The target is a ComF family protein from Pseudomonadota. Its site combines a long, arginine-bearing loop with short strands, nearby helices and several exposed hydrophobic side chains.

Target sequence: MRRCGACLGQEVALDLSVAGVDYGFPWNELLQQFKFGGRPELAELLLDRLDAALDDARPPAPDWLLPVPLALPRLRERGYNQSWELARRMARRRGLRCDARLLLRLRDTPHQIALPAAQRASNMRGAFAVEPLRLAELRGRSVALVDDVMTTGATLRELARVLRAAGVIHVQAWIIARTPLPP

Starting design, a 92-residue minibinder: NEEDEEYKYTLFVRLNEKGYYAAIFDYDVTVAQSKEFYKTLKEALKELLKLAKKVDPELAKKAEEILKKYSIEELEEIIEEDEDLQLNILVP

All structures and binding effects here are model predictions, not experimental findings. Each variant is compared with the parent sequence, the best design up to that point. Every residue mentioned with a number above 100 belongs to the target, and the rest belong to the binder.

## Variant 1: Q33L

Q33, on the binder's third strand, only grazes target P132 and L133. True or false: the Q33L variant and the parent sequence are predicted to bind about equally?

Result: False; the variant is predicted to bind better, and Q33L is kept. Leucine rests against both target residues, probably suiting this nonpolar patch better than a polar amide does.

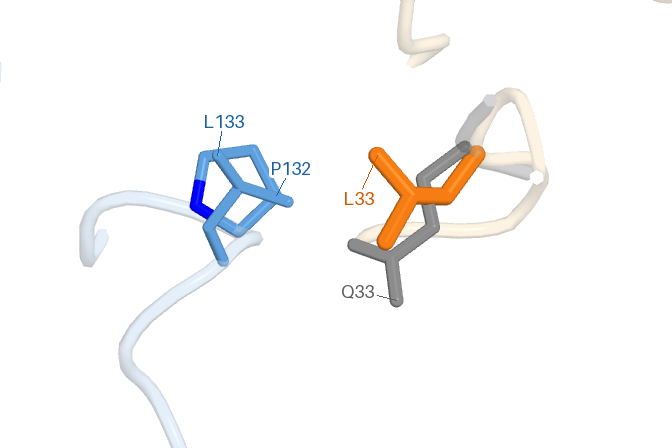
Q33L beside target P132 and L133, with the old side chain gray, the new one orange and target residues blue. Dashes in these pictures mark polar contacts in a single prediction; the text counts only contacts that most of the models share.

## Variant 2: Q86R

Q86, on the fourth strand, touches target L106 and hydrogen-bonds to the backbone of R105 and R107, while its own backbone bonds to T109. Is the predicted effect of Q86R on affinity positive, negative or null?

Result: Negative, so the parent sequence stands. Arginine still finds backbone partners, at R105 and L106, but its positive charge may be unwelcome along a stretch already rich in arginines.

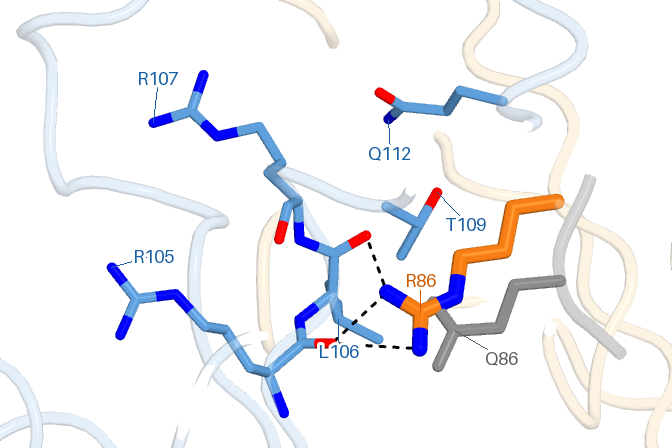
Q86R with target R105, L106, R107, T109 and Q112.

## Variant 3: Q86M

Q86M replaces the same glutamine with a nonpolar side chain that cannot make the amide's hydrogen bonds. How does it rate for affinity: positive, negative or null?

Result: Positive, with a large predicted gain, and Q86M is carried forward. Methionine meets target L104 and the binder repositions, bringing its Y7 against R107, A114 and L115. The benefit may owe as much to this new arrangement as to the hydrophobic contact.

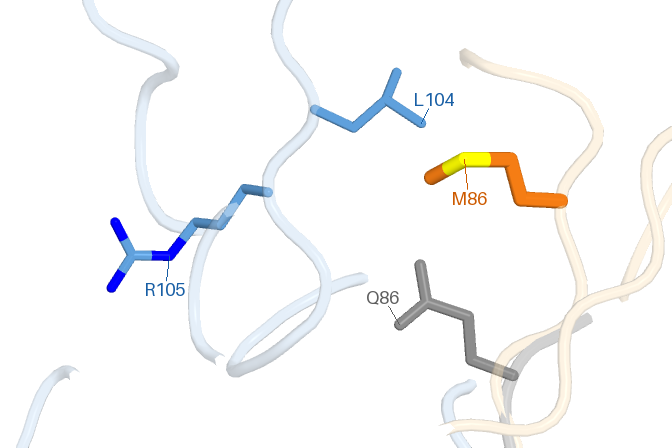
Q86M near target L104 and R105, with the old binder laid onto the new pose.

## Variant 4: F12W

F12, on the first strand, lies against target L104 and P132. True or false: F12W leaves predicted binding about the same?

Result: True, and the replacement is not kept. Tryptophan touches the same residues, so its larger ring system seems to add nothing useful.

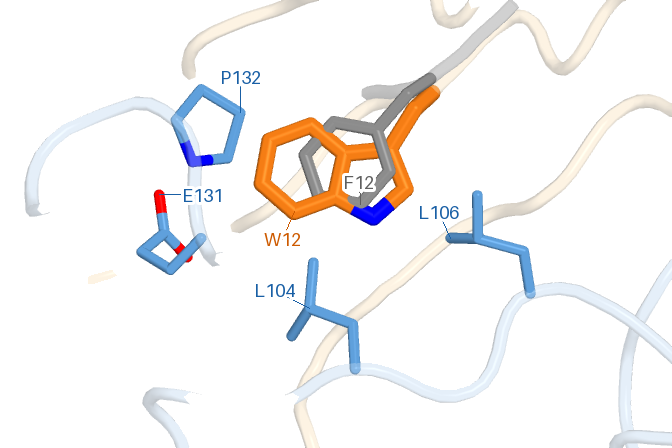
F12W among target L104, L106, E131 and P132.

## Variant 5: F12Y+L90E

F12 contacts target L104 and P132. L90, on the fourth strand, touches R107 and A114 and pairs its backbone with those of I113 and L115. Is the modelled effect of F12Y+L90E positive, negative or null?

Result: Strongly negative, and the pair is dropped. Y12 hydrogen-bonds to E131, but E90 merely brushes A118, and the binder shifts, losing Y7's contacts with R107, A114 and L115. Loss of the backbone pairing is a plausible cause, though this variant cannot separate the replacements.

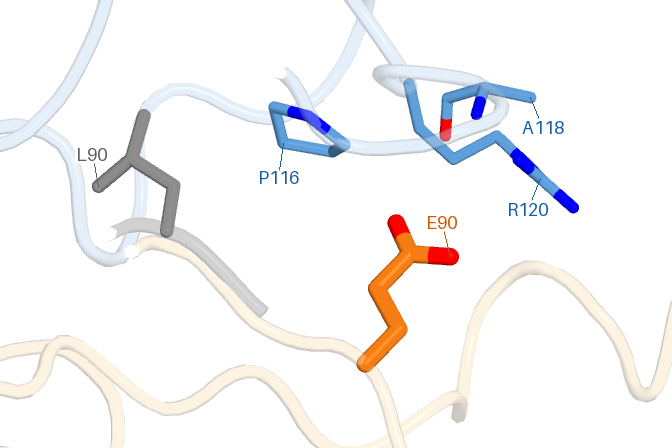
L90E near target P116, A118 and R120, with the old binder laid onto the new pose.

## Variant 6: V91S

V91, late in the fourth strand, makes only glancing contact with target L115. Would you rate V91S positive, negative or null for affinity?

Result: Negative, with a large predicted loss, so valine stays. Serine finds no lasting partner, the binder moves, and Y7 loses its hold on A114, L115 and A117. Valine's small contact hardly explains this, but its preference for strand geometry may matter.

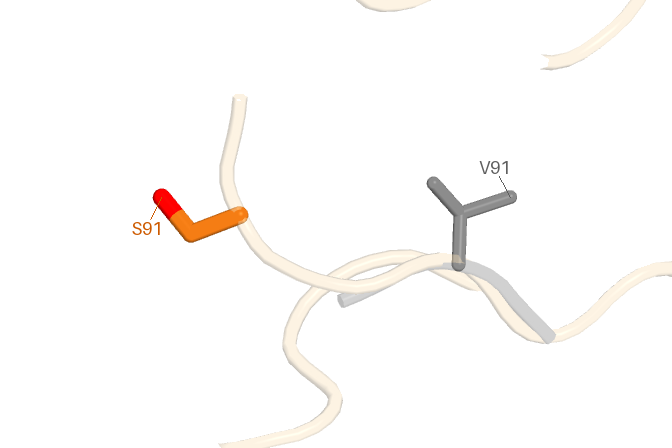
V91S with the old binder laid onto the new pose and no target residue close enough to draw.

## Variant 7: P92N

P92, the binder's last residue, sits against target L115 and A117. True or false: the P92N variant is expected to bind about as well as the parent sequence?

Result: False; it is predicted to bind worse and is set aside. Asparagine makes no stable contact, and Y7 loses its hydrogen bond to L115. Proline's rigid, nonpolar ring probably helps seat this end of the binder.

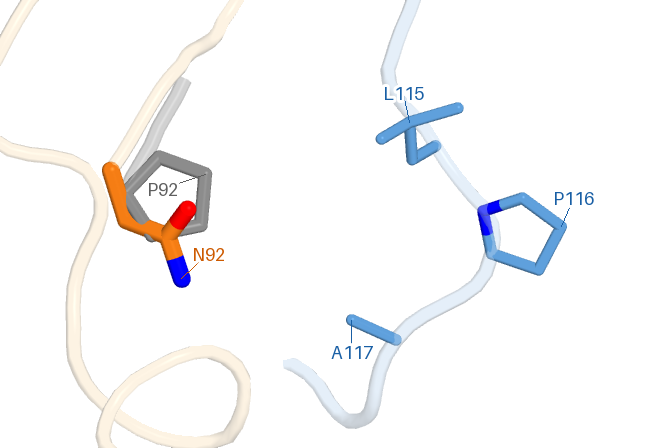
P92N beside target L115, P116 and A117.

## Variant 8: D4S+N88I

D4, in the binder's opening loop, has no consistent target partner. N88, on the fourth strand, hydrogen-bonds to the backbone of target L106 and pairs backbones with I113. Is the predicted effect of D4S+N88I positive, negative or null?

Result: Null, leaving the parent sequence unchanged. S4 skims Q119 and A121, while I88 keeps the pairing and touches L106, T109 and Q112. The new packing may offset the loss of N88's hydrogen bond and of M86's contact with L104.

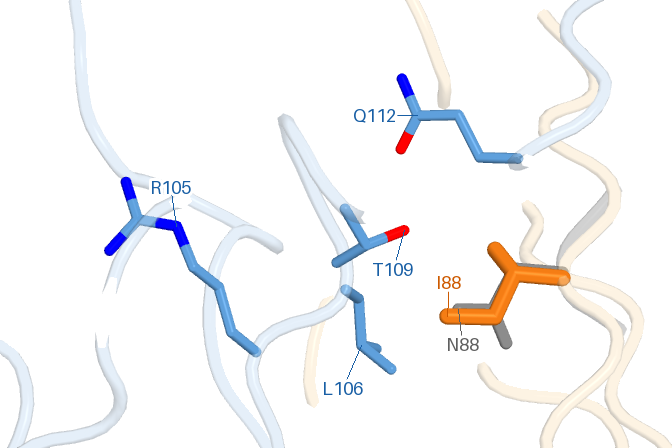
N88I with target R105, L106, T109 and Q112.

## Variant 9: E81S

E81, on the third helix, just reaches target H111. Does E81S rate as positive, negative or null for predicted affinity?

Result: Null, most likely, and it is not adopted. Serine makes a similarly faint contact with P110, suggesting a peripheral position.

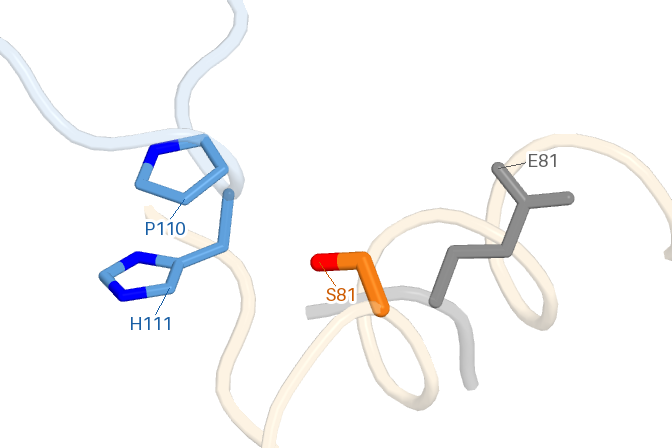
E81S near target P110 and H111.

## Variant 10: D28L+I78Q

Binder loop residue D28 forms a salt bridge with target R161 and touches V162, but lies near the like-charged E158. I78, on the third helix, contacts H111 and I113. True or false: D28L+I78Q roughly matches the parent sequence in predicted binding?

Result: True, and neither replacement is kept. L28 lies against R161, V162 and A165, while Q78 retains H111 but not I113. A gain and a loss may cancel, or both changes may matter little.

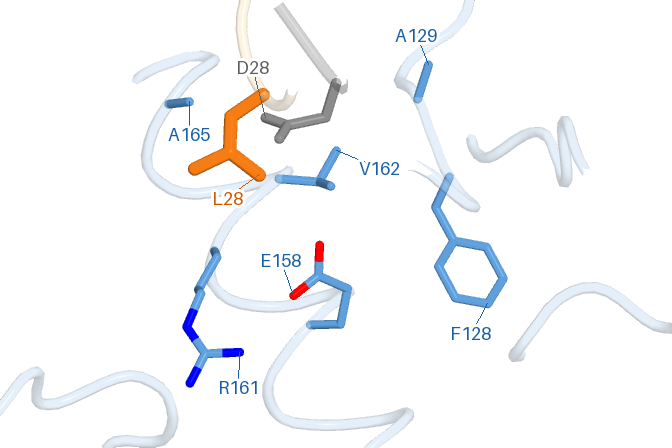
D28L with target F128, A129, E158, R161, V162 and A165.

## Variant 11: D4A

D4A removes a negative charge from the opening loop, at a position with no regular target contact. Is its computed effect on affinity positive, negative or null?

Result: Negative by a wide margin, so D4 remains. Alanine has no steady partner either, yet the binder shifts and Y7 loses its links to R107, A114 and L115. The contacts at position 4 do not explain this.

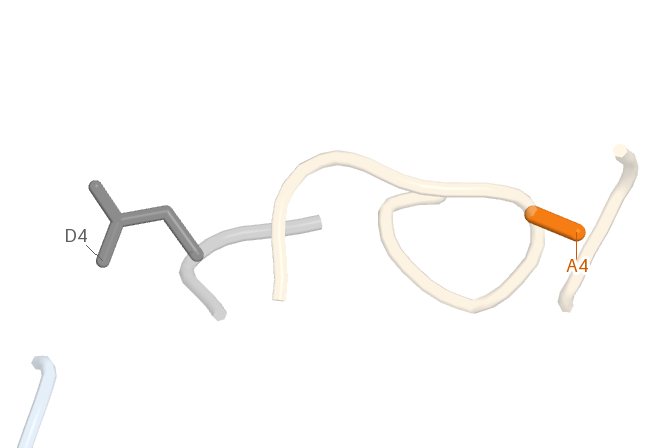
D4A with the old binder laid onto the new pose and no target residue near enough to show.

## Variant 12: D28S+N88I

D28 sits by target E158, R161 and V162, while N88 bonds to the backbone of L106 and I113. How would you rate D28S+N88I for affinity: positive, negative or null?

Result: Positive in the prediction, and both replacements join the parent sequence. S28 hydrogen-bonds to the backbone of F128 and still touches V162. I88 meets L106 and Q112 while staying paired with I113, and binder T10 gains a hydrogen bond to R107.

Serine may help by trading a salt bridge for a backbone bond while easing repulsion from E158. The level outcome of D4S+N88I fits that reading, but neither replacement is tested alone.

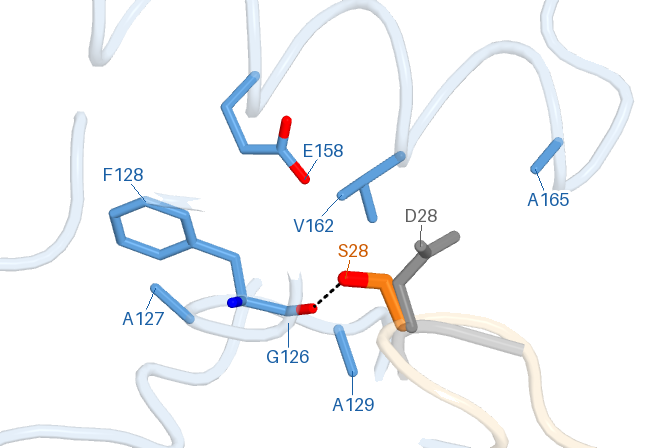
D28S with nearby target residues including F128, A129, E158 and V162.

## Variant 13: F12Y

F12 still rests on target L104 and P132. True or false: with F12Y alone, predicted binding about equals that of the parent sequence?

Result: True, so phenylalanine stays. Tyrosine keeps both contacts and adds a hydrogen bond to E131, perhaps only replacing bonds to water. This points to L90E as the likelier problem in F12Y+L90E, although the parent sequence has since changed.

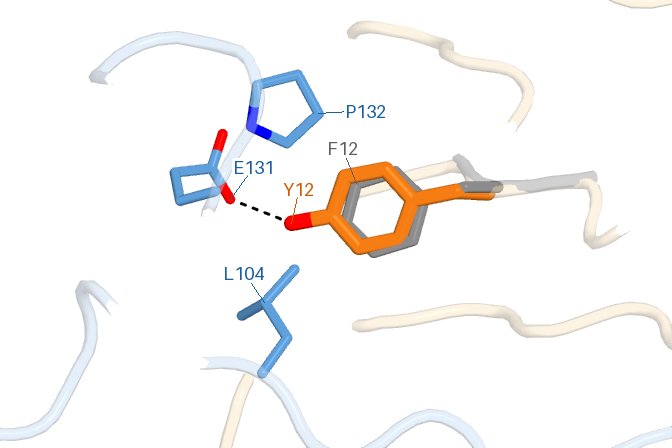
F12Y beside target L104, E131 and P132.

## Variant 14: E6Q

E6, in the opening loop, hydrogen-bonds to target N123. Is the expected effect of E6Q on affinity positive, negative or null?

Result: Null, and it is not carried forward. Q6 leans on R120 while binder D4 takes over the bond to N123, which may compensate.

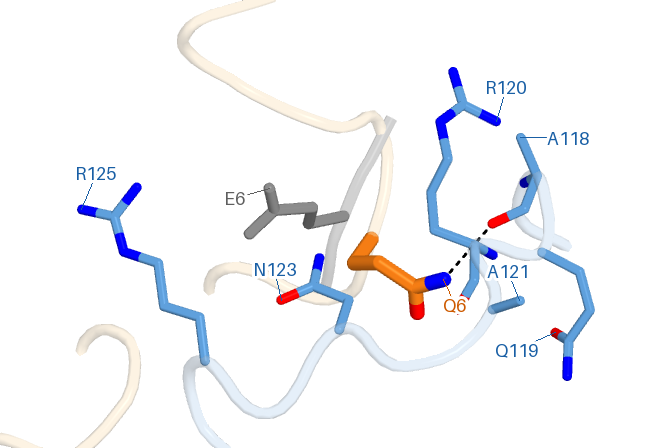
E6Q with nearby target residues including R120, A121 and N123.

## Variant 15: Y7F

Y7, in the same loop, touches target A114, L115 and A117. Its hydroxyl bonds to the backbone of L115, and its own backbone bonds to R107. Would you rate Y7F positive, negative or null for predicted affinity?

Result: Most likely null, and tyrosine is retained. Phenylalanine settles against R107, A118 and A121 instead. The hydroxyl appears dispensable when the ring can find other packing.

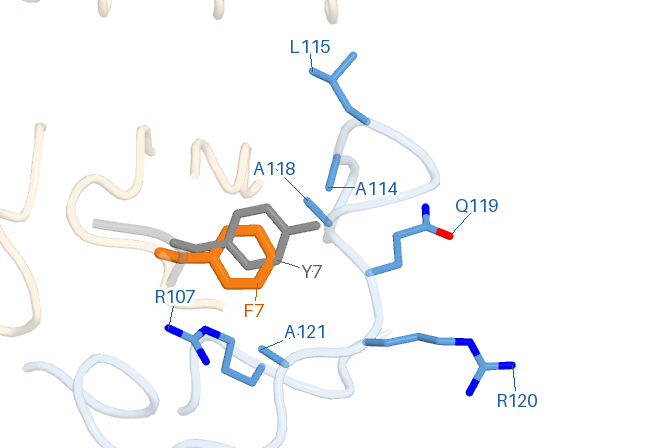
Y7F with target residues including R107, A114, L115, A118 and A121.

## Variant 16: Y21R

Y21, on the second strand, hydrogen-bonds to target E131 and lies against L133. True or false: the Y21R variant and the parent sequence are modelled to bind about equally?

Result: False; predicted binding is worse, so Y21 stays. Arginine touches L133 but loses the bond to E131 and forms no salt bridge in its place. Tyrosine's rigid ring probably positions its polar tip better.

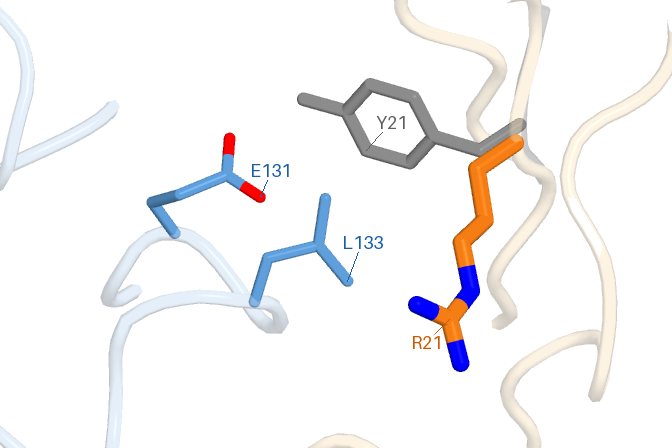
Y21R beside target E131 and L133.

## Variant 17: E5S

E5, in the opening loop, lightly brushes target A117 and R120. Is the predicted effect of E5S positive, negative or null?

Result: Null, so the parent sequence holds. S5 bonds to the backbone of R125 and binder D4 forms a salt bridge with that arginine, while E6 loses its bond to N123. The loop seems to exchange one set of contacts for another of similar worth.

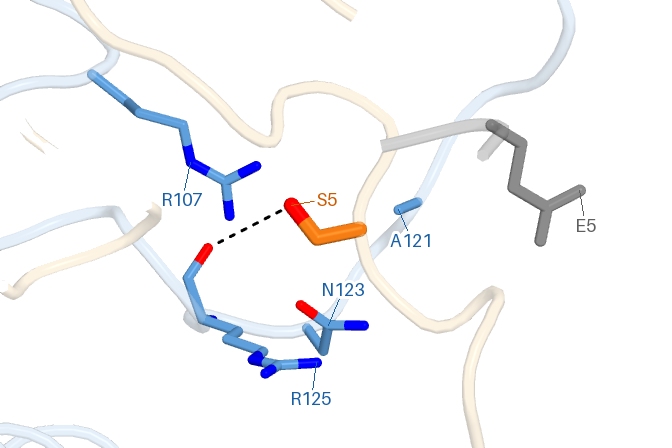
E5S near target R107, A121, N123 and R125, with the old binder laid onto the new pose.

## What this target wants

The best design carries D28S+Q33L+Q86M+N88I. It is predicted to bind far better than the starting design, with a confidently modelled interface.

Final sequence: NEEDEEYKYTLFVRLNEKGYYAAIFDYSVTVALSKEFYKTLKEALKELLKLAKKVDPELAKKAEEILKKYSIEELEEIIEEDEDLMLIILVP

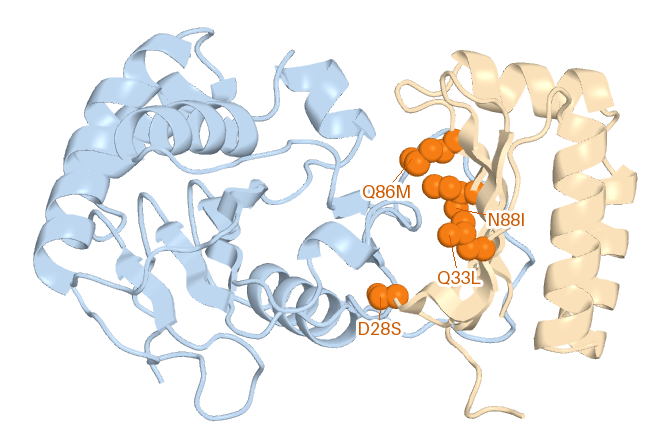
The final complex, with the target pale blue, the binder pale orange and side chains that differ from the start as orange spheres.

The predictions favor nonpolar cover over target L104, L106, P132 and L133. The binder supplies it with aromatic rings at 12 and 25, leucine at 33 and methionine at 86, while tyrosine at 21 combines packing with a hydrogen bond to E131. Small, polar serine at 28 and hydrophobic isoleucine at 88 are favored as a pair.

They also favor backbone pairing between the binder's fourth strand and target I113 and L115, supported by the nonpolar L90, V91 and P92 and an aromatic ring at 7.

The replacements to avoid, by these predictions, are polar ones at 91, 92 and probably 90, arginine at 21 or 86, and alanine at 4. Positions 5, 6 and 81 tolerate the neutral polar side chains tried, without a predicted gain.